A binder for the DUF1877 domain-containing protein of Selenomonas faced a mixed chemical problem. The site was built largely from loops, with methionines and aromatic rings lying among charged and polar groups. Nonpolar surfaces like these are generally best covered, whereas polar groups pay a price for losing their water unless they find a new partner.

The target sequence: MIYGLLKFKGGKIMGMCANYYEISDEQFKEIESSLDVIYDFSERGEVNEADIDKMWDALHFLLTGESAMYRLEDNLLSNMVVGKTALDNKGILIGYTEPTRVKEIAKELDQVNFDDILKKFNMQECKEEELYPNIWDYEEETEEIMEDLTYSFDTLNKLYHSAAEHNHGVLVMID

The starting design, a 78-residue minibinder: MSFRERIRSVIASVEEAAEEAGLLDVLPPELFAEFREELEESDDLESLYFSFAFQVENPPGGEIPPEALAELRRLFRQ

The two are predicted to dock like this:
Amino acid sequence: MIYGLLKFKGGKIMGMCANYYEISDEQFKEIESSLDVIYDFSERGEVNEADIDKMWDALHFLLTGESAMYRLEDNLLSNMVVGKTALDNKGILIGYTEPTRVKEIAKELDQVNFDDILKKFNMQECKEEELYPNIWDYEEETEEIMEDLTYSFDTLNKLYHSAAEHNHGVLVMID
Amino acid sequence: MSFRERIRSVIASVEEAAEEAGLLDVLPPELFAEFREELEESDDLESLYFSFAFQVENPPGGEIPPEALAELRRLFRQ
């Protein structure tokens, strides 16, 4: 689906999408040595992964009351969307949540009523907060955006439960 | 003021404030230089602006004291 003009920017980068990777401790050690290794794991199908496209800022705001630029280290739902710990990088958002914390997140997600949270979704508020990707003037897209937020939450819920079951961490990359 | 001009002004203001607060070891000058260079070439200013704000909130060199971070945050608000 297309949200306003972002998808048609002149054949260049289509904006920042959030990708999540369920990774083992062994895989994380390799990633710490070279961040590009995650692309190899992904290409070879060696990791479970999830993609919530451009919904990460609105989802973070809906769950925590803050934009994703404000990582809330002690907030389990902020950790879910942007990771608990920032990895040292330049120019892209990379976060990591270790297996113990992932299990805490999965447990918290069992208590979240996303349908109730979604009732608070408000396009004007997203506009006032300047949330990425600044599509909040497209009122005709509201229902589709809400459906994408629900899909995004459900997608992360499944990934975090899978990672918790396997004693895996989660790496998030927003680029 | 255009959005590009706003971003340019925010980058400059944040670097100046970080220098005054003694934070250039956690927000190194190379960070600001890279964003300035990228700003001139970017066709996706929304992504660039978010990326810059996120790096300030999650600095590569360590943590920013809460009071100093609050001052930097004000510079992103219109």

All structures and binding outcomes described here came from computational prediction, and none was measured in an experiment.

In the starting model, the binder's third helix supplied most of the interface. Its F50 lay among the target's M16, W56, A68, M69, L93 and Y132, with E46 and S47 making hydrogen bonds on one side and F54 and E57 covering M69 on the other. Each variant was made from the working design, the best found up to that point, and compared with it.

E34Q left predicted binding essentially unchanged. Neither the acid nor the amide at this position in the binder's second helix kept steady contact with the target, so the charge had no evident role there. The change was not kept.

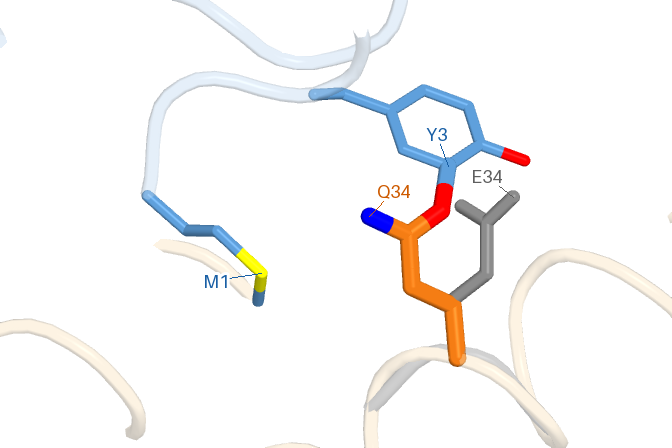
E34Q with target M1 and Y3, the old binder laid onto the new pose; the old side chain is gray, the new one orange and the target's residues blue. The close-ups each come from a single predicted structure, whose polar contacts are dashed; only those that persist from model to model count as bonds in the text.

D44F was strongly disfavored by the calculation. The aspartate, in the loop before the third helix, had only grazed the target's I13, G15 and Y132, and with phenylalanine no reliable binding pose emerged. Such light contacts did not explain the loss, although a bulky ring may have disturbed the loop.

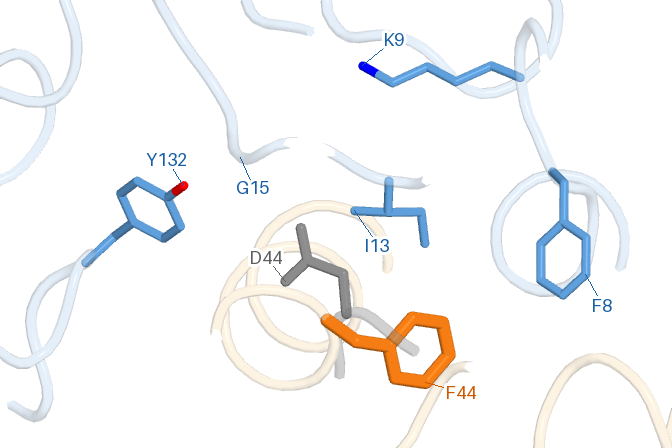
D44F with target F8, K9, I13, G15 and Y132.

F50Y, P60Y and R73H together gave a large predicted loss. The complex could no longer be modelled with confidence. A hydroxyl added to F50 might have been hard to accommodate in its largely nonpolar surroundings, but the variant also replaced a loop proline near target D88 and an arginine resting on target Y70, so the blame could not be assigned.

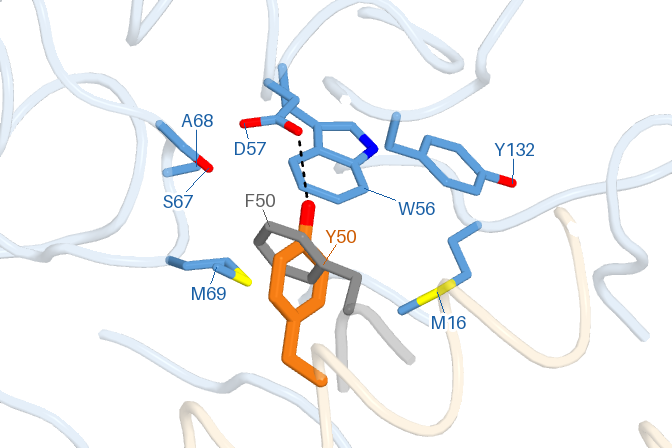
F50Y with target M16, W56, M69, Y132 and neighbors.

E57R made a poorer predicted binder. The glutamate had lain against the target's M69 and Y70, whereas the arginine variant found no dependable placement. Reversing the charge near target R71 may have introduced repulsion.

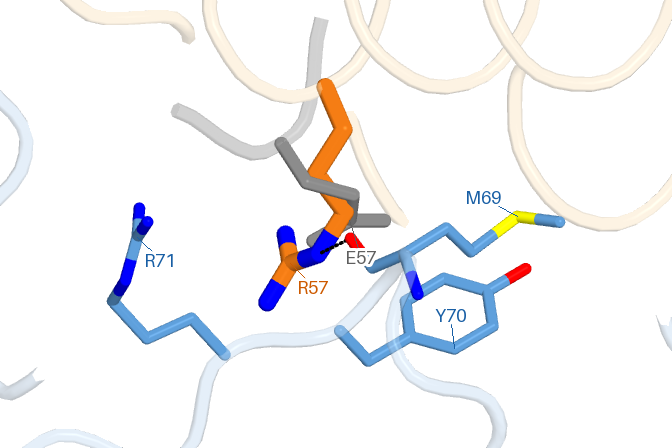
E57R with target M69, Y70 and R71.

L45F, E46D and E57Q, taken together, were neutral in the calculation. Position 45 stayed clear of the target, and the shorter D46 preserved the contacts with target Y132 and N134, including the hydrogen bond to N134. Q57 kept target Y70 but lost M69, while binder P60 settled against target D88. A negative charge at 57 thus appeared dispensable in this combination. The starting sequence remained the working design.

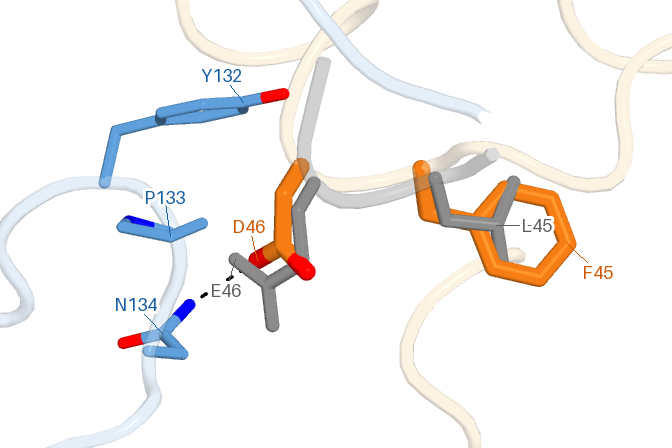
E46D and L45F with target Y132, P133 and N134.

A53G, F54Y and R73K jointly produced a predicted gain. Y54 still covered the target's M69 and L93, as phenylalanine had, and now hydrogen-bonded to R71. K73, in the fourth helix, kept the contact with target Y70 and added a salt bridge to E66, while G53 largely withdrew from M69. Elsewhere, binder Y49 gained a hydrogen bond to target E130, E46 traded its bond to N134 for contact with P133, and E57 left M69. The new polar pairings plausibly helped, though no single change could be credited. All three were carried forward.

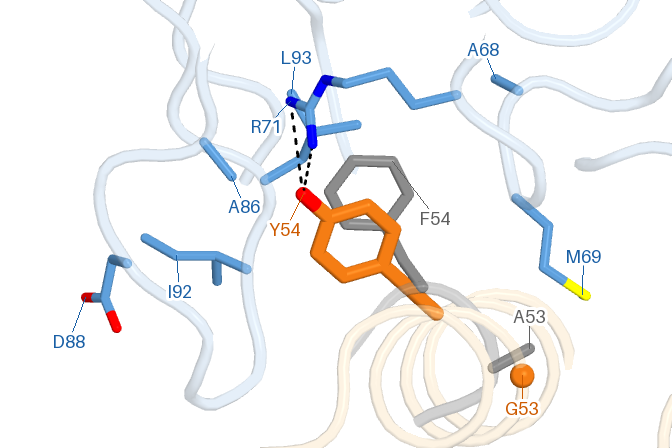
F54Y and A53G with target M69, R71, L93 and neighbors.

The combination of D44S, K73M and R77W was a much poorer predicted binder. It had no trustworthy pose. Binder K73 and R77 had formed salt bridges with target E66 and E129, which methionine and tryptophan could not replace. Losing both was a likely cause, although the serine near target M14 and G15 may have contributed.

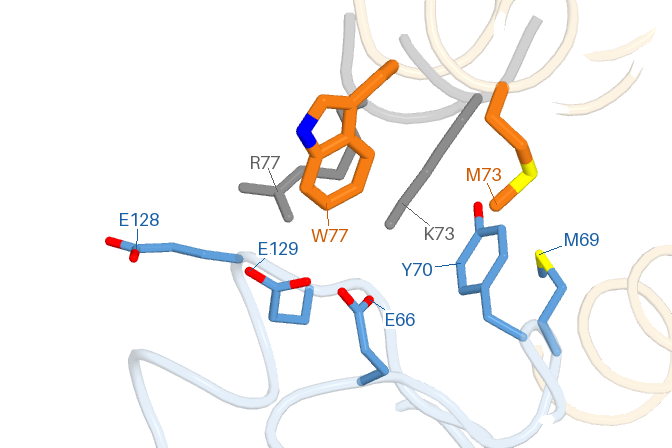
R77W and K73M, the variant laid onto the earlier design's pose, with target E66, Y70, E128 and E129.

With F50L alone, the predicted loss was large. The phenylalanine had spanned the target's M16, W56, A68 and M69, and with leucine the binder could not be placed reliably. Nonpolar character was apparently insufficient: this cluster seemed to need the breadth and flat shape of the ring.

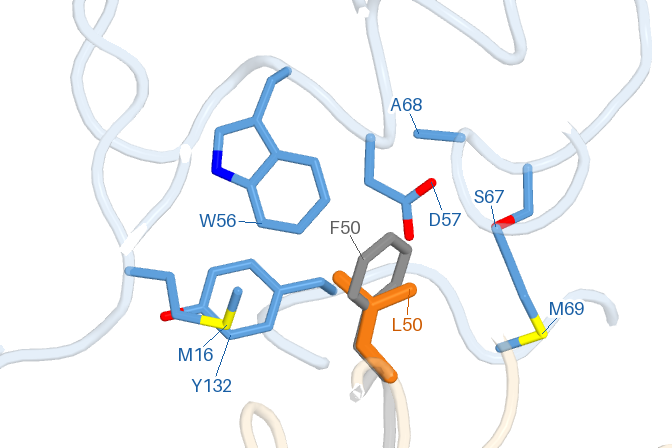
F50L, the variant laid onto the earlier design's pose, with target M16, W56, A68, M69 and Y132.

R6V, Y54F and F76E were heavily disfavored by the calculation as a set. They removed the first helix's salt bridge to target E130 and the hydroxyl that bonded to target R71, and put an acid where F76 had brushed target Y70 and E130. Any of these could have accounted for the absence of a credible pose.

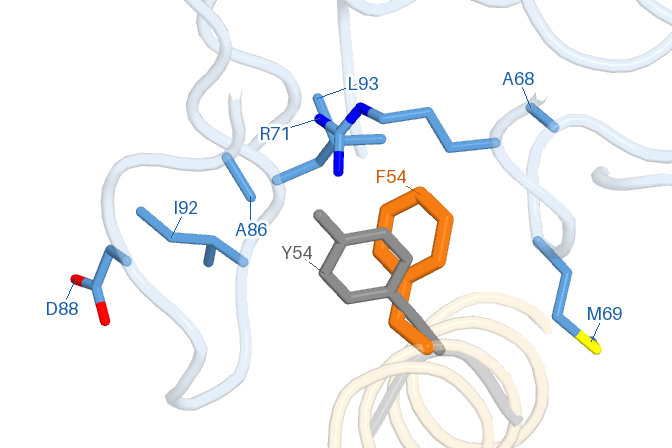
Y54F, the variant laid onto the earlier design's pose, with target M69, R71, L93 and neighbors.

N58Q brought no appreciable predicted gain or loss. The loop asparagine had skimmed the target's M69, R71 and N89, and the longer amide skimmed R71 and A86. The salt bridge from binder K73 to target E66 also disappeared, suggesting that this pair was not essential by itself. Asparagine was retained.

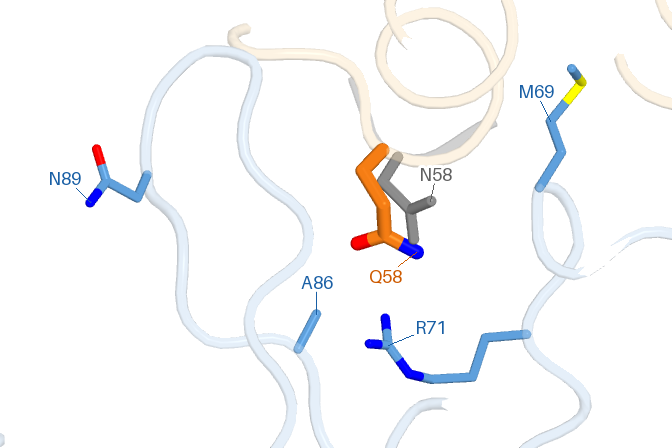
N58Q with target M69, R71, A86 and N89.

E46Q, S47A and Q55E combined for a steep predicted loss. Binder E46 had rested along target Y132, P133 and N134, S47 against M16, and Q55 lightly near G91. The variant moved a negative charge along the third helix and removed a hydroxyl, and its pose was too uncertain to show which mattered.

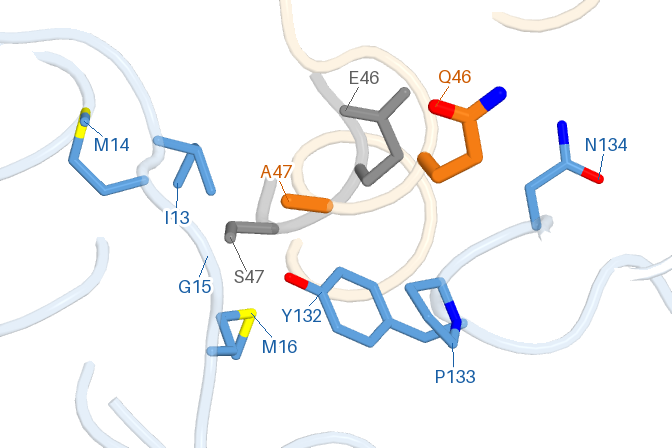
E46Q and S47A with target M16, Y132, P133, N134 and neighbors.

Y49R was strongly favored by the calculation. The tyrosine had touched and hydrogen-bonded to target E130. Arginine also lay along that residue, but formed a salt bridge with its carboxylate and a hydrogen bond to its backbone. Binder E46 exchanged its P133 contact for the earlier bond to N134, while F50 and Y54 gained contact with target Y132 and R71, respectively. Holding E130 by both side chain and backbone probably seated the whole helix better. This variant became the working design.

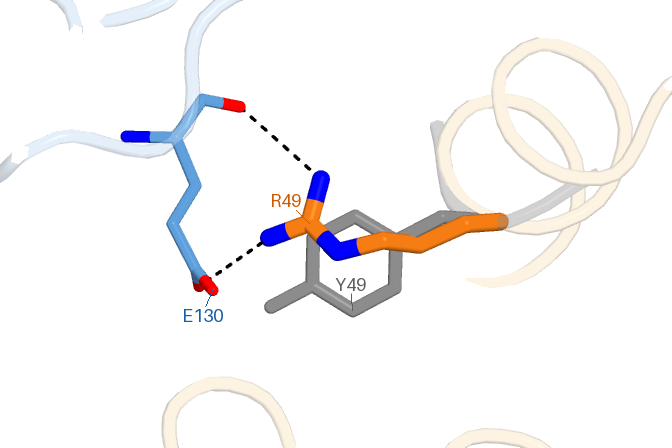
Y49R with target E130.

Q55F yielded a far poorer predicted binder. In the working design, the glutamine hydrogen-bonded to target N89. Phenylalanine could not do so and made only glancing contact with target L5, in a shifted pose. The ring seemed to offer little in return for the lost polar pairing.

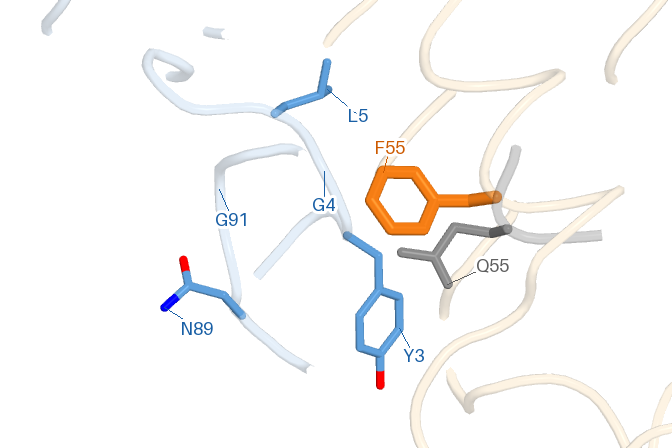
Q55F with target L5, N89, G91 and neighbors.

E46N, S51I and F76M amounted to a predicted loss. N46 bonded to the backbone of target P133 instead of to N134, I51 made fuller contact with M16 than serine had, and M76 gave up the phenylalanine's contact with M69. Binder F50 reached target D57 and L93, but R49 no longer lay closely against E130, nor N58 against R71. The added contacts apparently did not repay those surrendered.

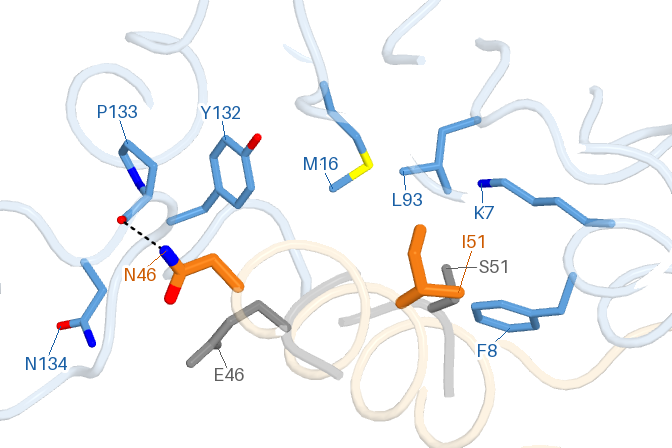
E46N and S51I with target M16, Y132, P133 and N134.

For D44N, E46Y and F50E together, the calculation returned a large loss. No convincing pose remained. Binder D44 had bonded to the backbone of target G15, and E46 to N134. Placing a carboxylate in the nonpolar cluster that held F50 was a probable liability, though it was not tested separately.

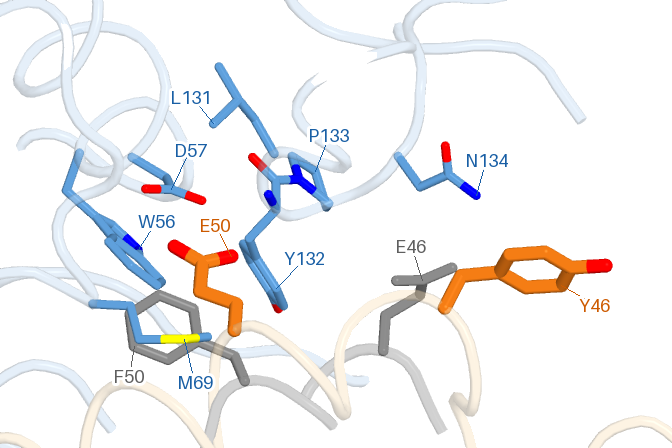
F50E and E46Y, the variant laid onto the earlier design's pose, with target W56, M69, Y132 and N134.

R49M was sharply disfavored by the calculation. Methionine lost every interaction with target E130 and merely brushed M69. Binder F50 also lost target M16 and Y132, and F76 lost M69, against one new salt bridge from R77 to target E66. Together with the tyrosine result, this suggested that position 49 needed a hydrogen-bond donor, ideally a charged one, and that a long side chain was not enough.

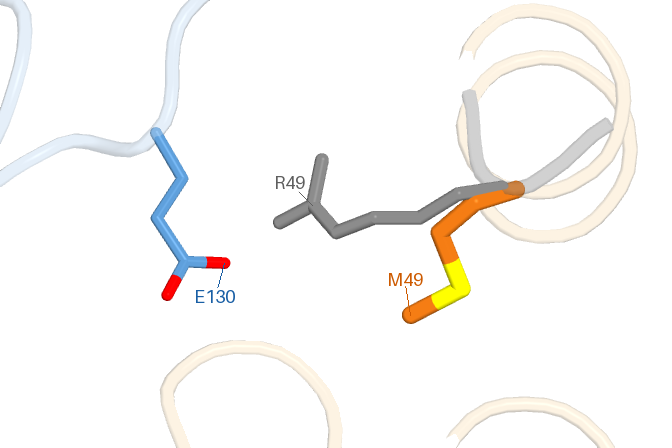
R49M with target E130.

The best design overall carried Y49R, A53G, F54Y and R73K. It was a far better predicted binder than the start, with a confidently modelled interface.

Its sequence: MSFRERIRSVIASVEEAAEEAGLLDVLPPELFAEFREELEESDDLESLRFSFGYQVENPPGGEIPPEALAELKRLFRQ

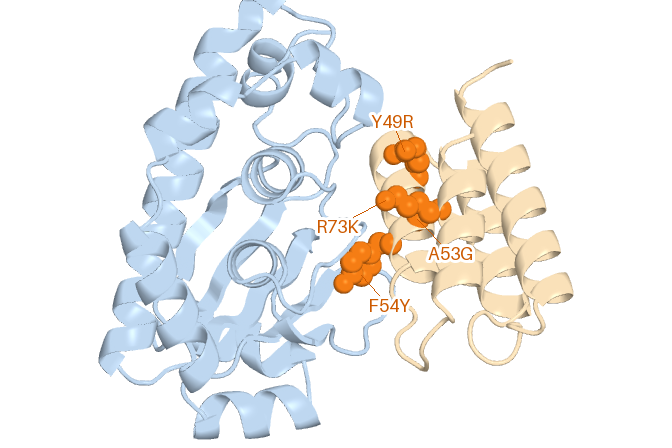
The whole final complex, with the target pale blue, the binder pale orange and the side chains that differ from the start as orange spheres.

The predictions favored a nonpolar center held in place by matched polar groups. Single changes gave the clearest evidence: phenylalanine at binder position 50 for the target's M16, W56, M69 and Y132, arginine at 49 for E130, and glutamine at 55 for N89. Evidence from combined changes supported tyrosine at 54, covering target M69 and L93 while bonding to R71, an acid at 46 beside N134, and basic residues at 6, 73 and 77 facing E130, E66 and E129. The changes to avoid, by the same predictions, were a smaller aliphatic side chain at 50, a nonpolar one at 49, phenylalanine at 44 or 55, and arginine at 57.